The target is an antibiotic biosynthesis monooxygenase from Actinomycetes.

Target sequence: MTAVTLMMLARIPEDGLPAFDTYENTVLPLLARYRGTLERRLRGTDDRTEIHLITFASEADYQAYRKDPERLAAAPGLQASRAEVEVFTVRDLG

Starting nanobody, numbered sequentially along the chain: QVQLVESGGGSVQAGGSLRLSCAASGQTLSINILGWFRQAPGKEREGVAALKVDDDKTYYADSVKGRFTVSLDNAKNTVYLQMNSLKPEDTALYYCAATNRLFIRVLPASKYRYWGQGTQVTVSA

Predicted complex (target, then binder):
């Protein structure tokens, strides 16, 4: 079992920020259920971008987080924000 | 890198059915959306169907709704396109595509990062 590290990049319309924040406040606490850790959370100074660095103890943990019923139920809020999200698997180069 | 390999194309008479398969391999953990696209000679590539991996929600172009079904076998990392009631205008090179992006409109081809080589579907009158 190999730990997995993910980077998320979001581009958030200015009028979508409240919905985006509500979504993040709902789903980020769920990481702990799946041995996930939010290592860094960074927001652009104009509030138009956000970056997460997240680790999971295993790929299976990440896949379980993706299917979490509360996370899935929150998805309409992300949609309402109109944020565009990209997810990358990454490795730490130090 | 993600590799996508399509199969299942062929020739069929109008009214027939085909099932396309797309096997995904490589760094598939970041994939959020899988889609099927097609391109007929002289036309732009168009989105046909897409599936969001997390919730299995599906999306279809109006021209194929009710006739085509997209599905995902997570265990095999394989996405399928079941094509029923085929028409000559469905003749095209069909592509599987994947993206690590998550967005509202899932059929625009410009949103997709990884592409297969395509499989030909030919529907004769």
């Amino acid at each position: 079992m190999t730990a997995v590290t993910l980077m998320m990049l979001a581009r958030i319309p200015e009028d979508g920020l409240p919905a985006f924040d509500t979504y993040e406040n709902t789903v980020l606490p769920l990481l702990a259920r799946y041995r996930g850790t939010l290592e860094r959370r960074l927001r652009g100074t104009d509030d138009r971008t956000e970056i997460h660095l997240i680790t999971f103890a295993s790929e299976a943990d990440y896949q379980a987080y993706r299917k979490d019923p509360e996370r899935l139920a929150a998805a309409p809020g992300l949609q309402a924000s109109r944020a565009e999200v990209e997810v990358f698997t990454v490795r730490d180069l130090g | 890198q993600v590799q996508l390999v399509e199969s299942g194309g062929g020739s069929v008479q109008a009214g027939g059915s085909l099932r396309l398969s797309c096997a995904a391999s490589g760094q598939t953990l970041s994939i959020n959306i899988l889609g099927w696209f097609r391109q007929a000679p002289g036309k732009e590539r168009e989105g046909v169907a897409a599936l969001k991996v997390d919730d299995d929600k599906t999306y279809y172009a109006d021209s194929v709704k009710g006739r085509f079904t997209v599905s995902l076998d997570n265990a095999k990392n394989t996405v399928y396109l079941q094509m029923n009631s085929l028409k000559p205008e469905d003749t095209a090179l069909y592509y599987c595509a994947a993206t690590n992006r998550l967005f509202i409109r899932v059929l625009p081809a410009s949103k997709y990062r990884y592409w297969g080589q395509g499989t030909q579907v030919t529907v004769s009158a």

All structures and binding outcomes here are computed predictions, not measurements.

## Candidate 1

The binder's V53, N100 and L102 make backbone hydrogen bonds with the target's K67, V87 and V85, respectively. What does V53D+N100L+L102M do to the starting design, our first parent sequence?

The candidate is predicted to bind far worse, with no reliable placement on the target. Leucine cannot reproduce the hydrogen bond from the N100 side chain to the target's V87 backbone, a plausible cost, though any of the three mutations could be responsible.

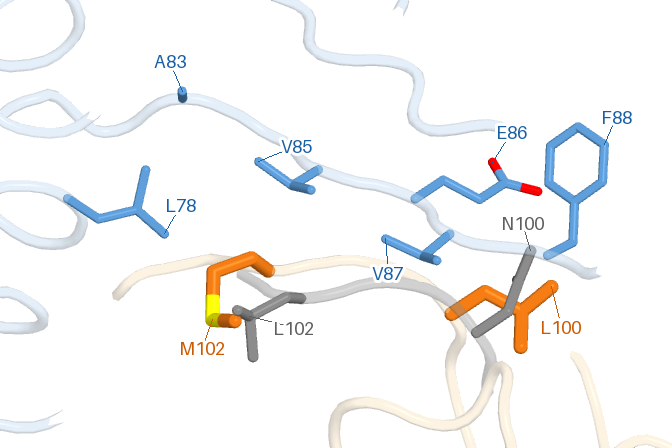
L102M and N100L near the target's V85 and V87, with old side chains gray, new ones orange and target residues blue. Throughout, dashed lines are the polar contacts of just the one model drawn; only those that persist from model to model count as bonds in the text.

## Candidate 2

L29, in the binder's CDR1, nestles among the target's V4, E59, Y62, Q63 and T89, and makes a backbone hydrogen bond to R66. How does this pocket take L29F?

The mutation is predicted to be strongly deleterious. No convincing binding mode emerges, which suggests that the larger, stiffer ring does not fit with the loop as it stands.

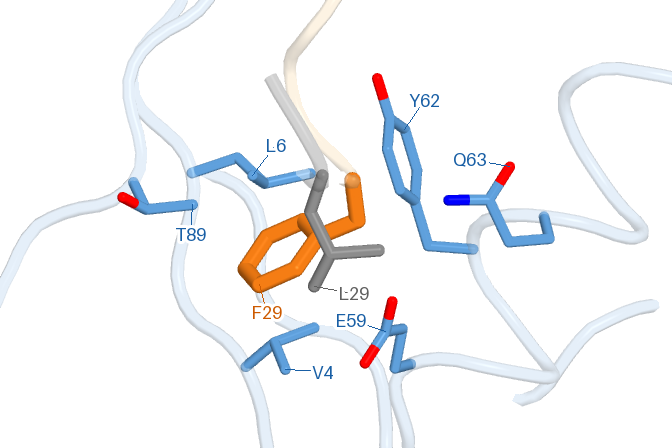
L29F among the target's V4, E59, Y62, Q63 and T89.

## Candidate 3

D56, in CDR2, only grazes the target's K67. Does reversing its charge with D56K matter?

It does: the candidate underperforms in silico. The lysine finds no lasting partner, and the binder's V53 and D54 lose their backbone hydrogen bonds to K67. Repulsion between the lysines may shift the loop.

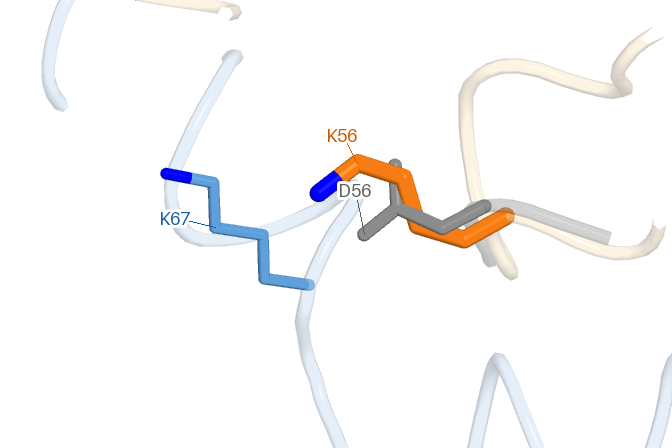
D56K beside the target's K67.

## Candidate 4

L102, in CDR3, pairs its backbone with that of the target's V85. What comes of enlarging the side chain with L102W?

Predicted binding is worse. The tryptophan keeps the backbone bond and reaches the target's L78 and Q79, so the contacts alone do not explain the decline.

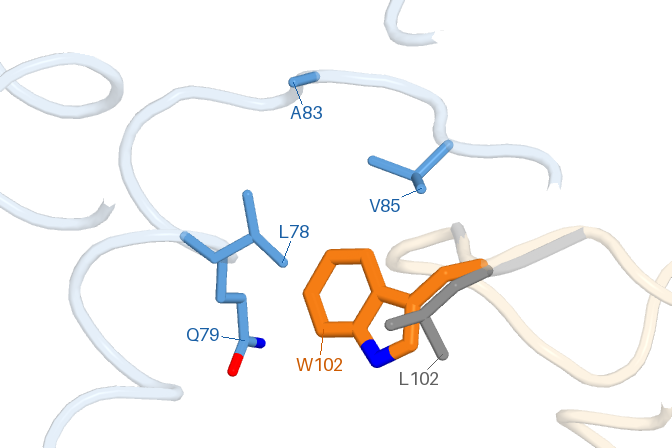
L102W with the target's L78, Q79, A83 and V85.

## Candidate 5

The binder's S30 rests on the target's V87 and F88, and its K111 brushes the target's E84. Its D54 forms salt bridges with the target's R66 and R71. How does the conservative set S30T+D54E+K111R fare?

It is predicted to be deleterious. T30 adds a hydrogen bond to the V87 backbone, while R111 has no stable contact. E54 keeps R71 and meets the target's L72, but lets go of R66. The shorter aspartate may sit better between the arginines, although its effect is not isolated here.

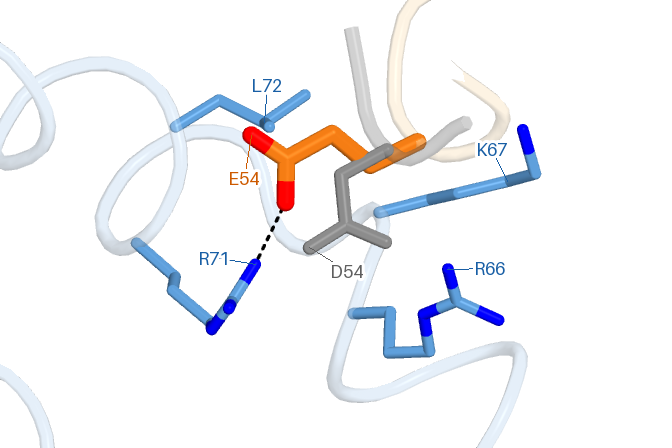
D54E with the target's R66, K67, R71 and L72.

## Candidate 6

I104, in CDR3, lies against the target's loop residue R82. What happens when I104Q makes it polar?

The candidate outperforms in silico and becomes the parent sequence. Glutamine leans on the target's helical Q79 and hydrogen-bonds to its backbone. That bond, which an isoleucine side chain cannot make, likely explains the gain.

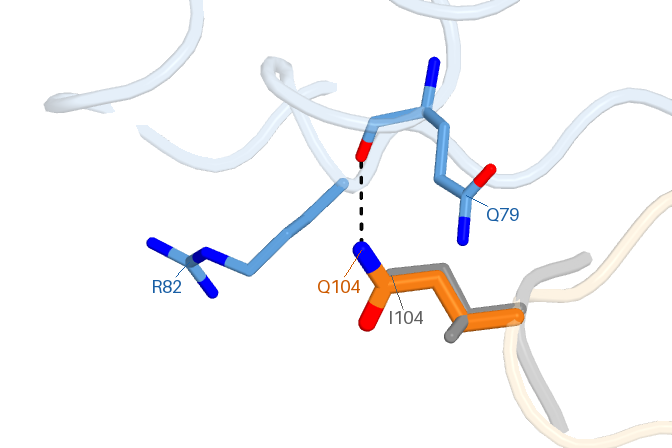
I104Q near the target's Q79 and R82.

## Candidate 7

In this parent sequence, D56 skims the target's K67, L102 pairs with the target's V85, and R113 forms a salt bridge with the target's E86. What should we expect of D56A+L102A+R113K?

The set is predicted to bind much worse. A102 still holds V85, but A56 has no steady partner and K113 trades the salt bridge for a faint touch on the target's F88. The binder also loses its CDR2 backbone bonds to K67 and the contact of S30 with the target's V87. Several losses probably add up.

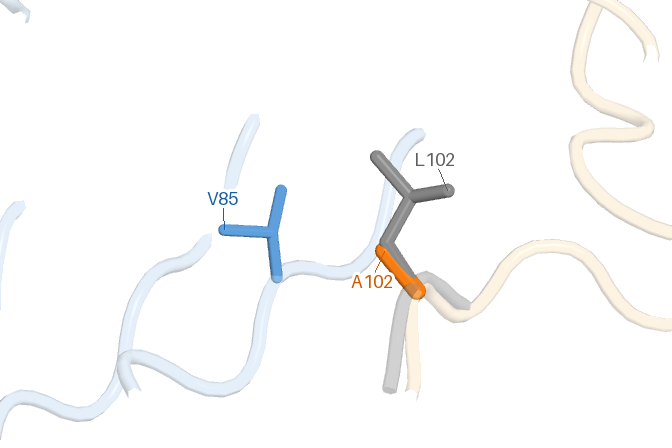
L102A beside the target's V85.

## Candidate 8

The binder's S30 sits on the target's V87 and F88, D54 bridges the target's R66 and R71, and R101 lies along the target's E86. Where does S30L+D54G+R101Y lead?

It underperforms badly in silico and cannot be placed with confidence. Glycine removes the charge that pairs with the target's arginines, a likely contributor, but the two bulky replacements may matter too.

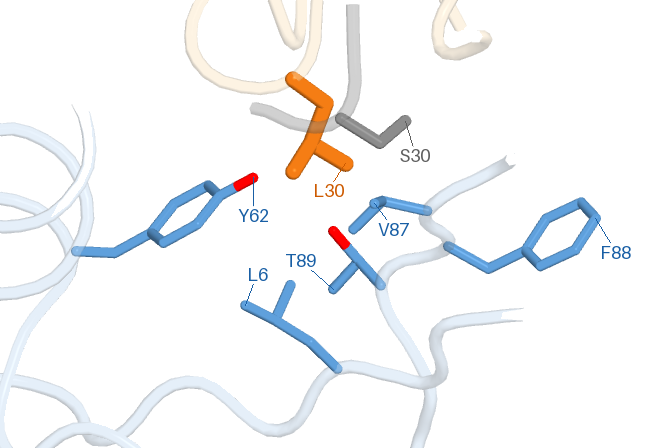
S30L near the target's Y62, V87, F88 and T89.

## Candidate 9

The binder's L29 still occupies the pocket around the target's V4, Y62 and T89. What does L29F do now that CDR3 carries Q104?

Again it is predicted to be strongly deleterious, leaving no dependable structure for the complex. The change in CDR3 apparently does nothing to help CDR1 accommodate the ring.

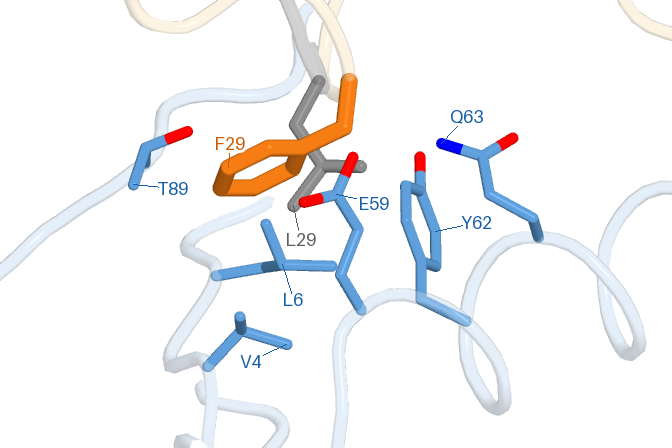
L29F with the target's V4, L6, E59, Y62, Q63 and T89.

## Candidate 10

V53, in CDR2, engages the target's K67 through a backbone hydrogen bond. Does the extra surface of V53W help or hurt?

The candidate is predicted to bind worse. Tryptophan retains the bond and settles against the target's R66, so no lost contact accounts for the result. It may crowd an arginine that several other binder residues use.

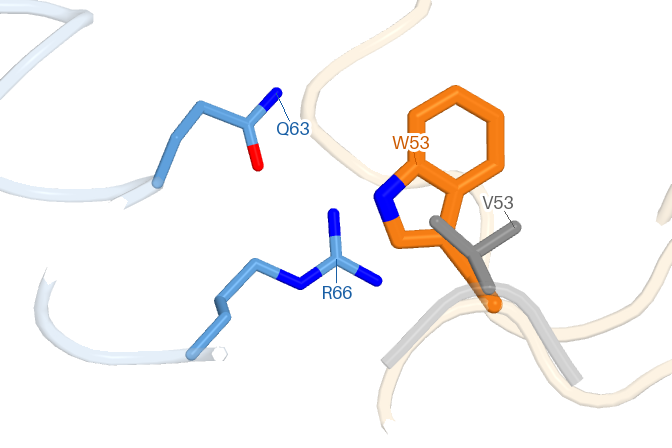
V53W near the target's Q63 and R66.

## Candidate 11

The binder's Q104 touches the target's Q79 and bonds to its backbone. How does Q104R, bringing a longer, charged hydrogen-bond donor, compare?

It underperforms the parent sequence in silico. The arginine leaves Q79 for the target's R82, and the binder's F103 comes away from the target's E84. The lost bond and the close approach of two positive charges are likely causes.

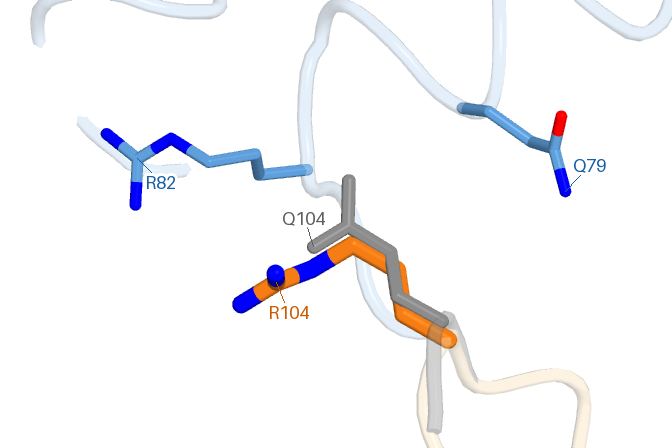
Q104R with the target's Q79 and R82.

## Candidate 12

D54, in CDR2, pairs with the target's R66 and R71 and has a backbone bond to K67. Can an aromatic ring serve here, as in D54Y?

The mutation is predicted to be highly deleterious, and no credible binding mode remains. As this is a single change, it suggests that the basic patch needs a small acid, for its charge, its size or both.

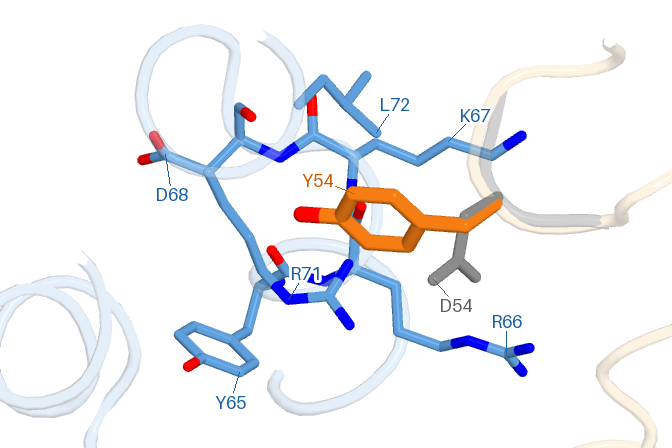
D54Y laid onto the parent sequence's pose, near the target's R66, K67 and R71.

## Candidate 13

N32, in CDR1, hydrogen-bonds to the target's R66. What if N32D offers that arginine a negative charge?

Predicted binding is far worse. The salt bridge does form, but the binder's L29, Q104 and K111 lose interactions with the target's T89, Q79 and E84, respectively. R66 already has the binder's D54 as a partner, so another acid may not repay the cost of shedding its water.

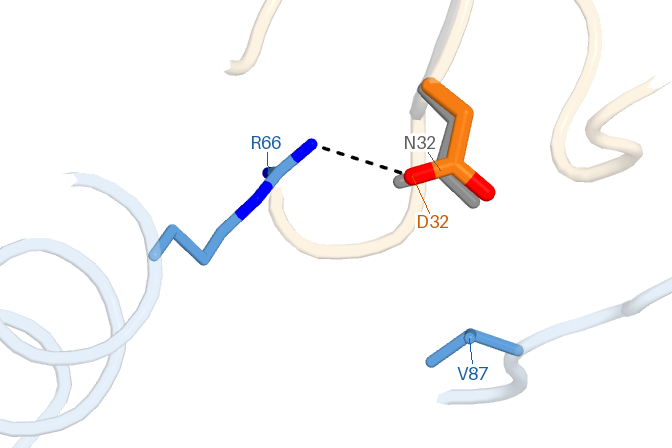
N32D beside the target's R66 and V87.

## Candidate 14

And what if N32L replaces that same hydrogen bond to the target's R66 with a hydrophobic side chain?

This is predicted to be beneficial, and N32L joins I104Q in the parent sequence. Leucine rests against the target's V87. The binder's Q104 stops packing against the target's Q79, and K111 loses its salt bridge to the target's E84. Both losses also accompany N32D, so the difference probably lies in a preference for nonpolar contact beside V87.

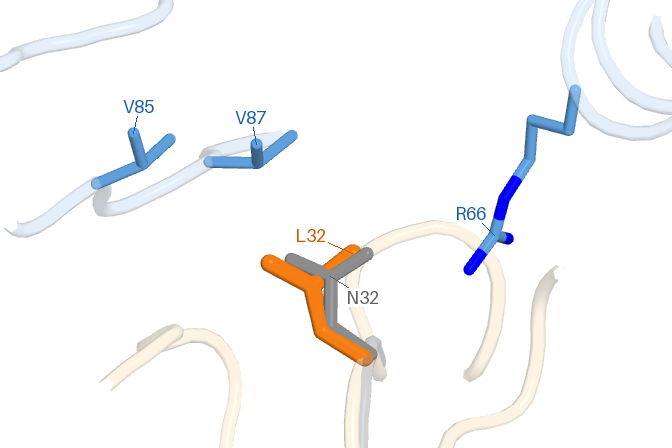
N32L with the target's R66, V85 and V87.

## Candidate 15

The binder's S30 now touches the target's V87, L102 pairs with the target's V85, and Q104 bonds to the target's Q79 backbone while lying against R82. What is the effect of S30I+L102P+Q104D?

The candidate greatly underperforms in silico, with no trustworthy placement. Proline is a natural suspect, since it lacks an amide hydrogen and constrains a backbone that pairs with the target's strand, but the three mutations are not separated.

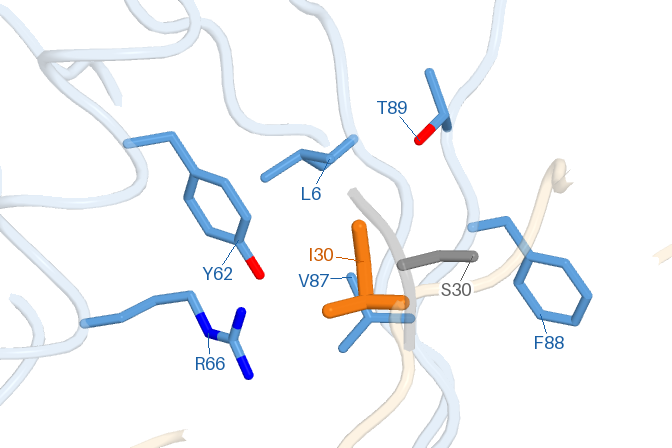
S30I among the target's L6, Y62, R66, V87 and T89.

## Candidate 16

In CDR1, T28 has no lasting contact, L29 fills the pocket of the target's V4, E59, Y62 and T89, and S30 meets the target's V87. What happens with T28F+L29F+S30I?

The candidate is predicted to bind better and becomes the parent sequence. F29 occupies the pocket, reaching the target's Q63 too, and keeps the backbone bond to R66. F28 has no steady partner, and I30 only brushes the target's L6, R66, V87 and T89. The binder's Q27 gains a hydrogen bond to T89, while L32 leaves V87.

Why does phenylalanine fit this time? Its new neighbors, the earlier N32L, or both may reposition the loop. No single mutation can take the credit.

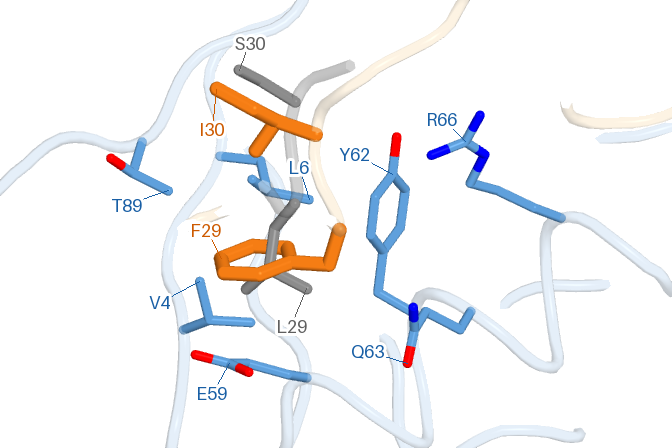
L29F and S30I with the target's V4, E59, Y62, Q63, R66 and T89.

## Candidate 17

R101, in CDR3, lies along the target's E86. Does R101K change anything?

It is predicted to be neutral, and the parent sequence keeps R101. Lysine makes the same contact, so either long, basic side chain seems to serve.

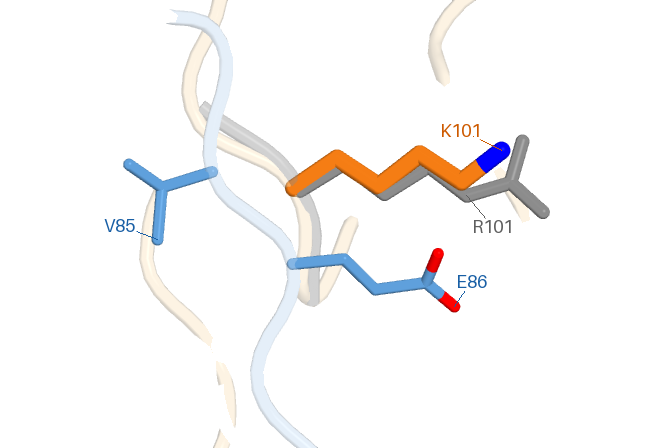
R101K near the target's V85 and E86.

## What does this target want?

The best design carries T28F+L29F+S30I+N32L+I104Q. It is predicted to bind far better than the start, with a confidently modelled interface.

Final sequence: QVQLVESGGGSVQAGGSLRLSCAASGQFFIILILGWFRQAPGKEREGVAALKVDDDKTYYADSVKGRFTVSLDNAKNTVYLQMNSLKPEDTALYYCAATNRLFQRVLPASKYRYWGQGTQVTVSA

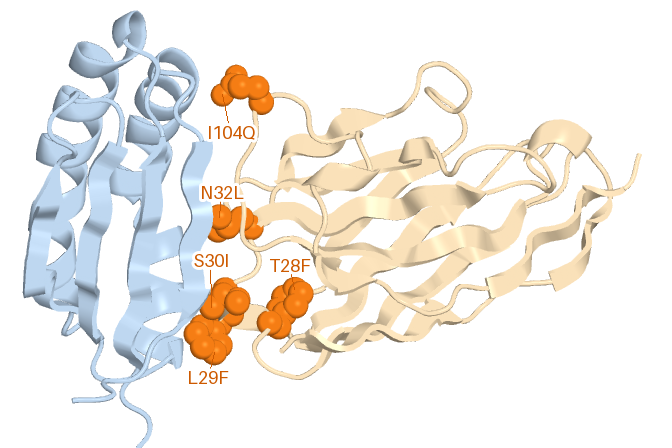
The final complex, with the target pale blue, the binder pale orange and side chains that differ from the start as orange spheres.

The predictions favor a binder that holds three regions. At the target's basic patch, they favor aspartate at binder position 54, paired with R66 and R71 and supported by backbone bonds from I31 to R66 and from V53 and D54 to K67. Along the target's V85 to V87 strand, they favor keeping the binder's N100 and L102 for backbone pairing, with arginine or lysine between them. In the pocket around the target's Y62, they favor a hydrophobic residue at binder position 29: leucine in the original loop, or phenylalanine when accompanied by F28, I30 and L32. Leucine is the best residue tried at binder position 32, as is uncharged, polar glutamine at 104, which ends up against the target's R82.

They disfavor tryptophan at binder positions 53 and 102, tyrosine at 54, aspartate at 32, and positive charges at 56 and 104, near the target's K67 and R82. They also suggest judging a mutation in context, since an added contact can accompany worse predicted binding, and a mutation that is deleterious alone can belong to a beneficial set.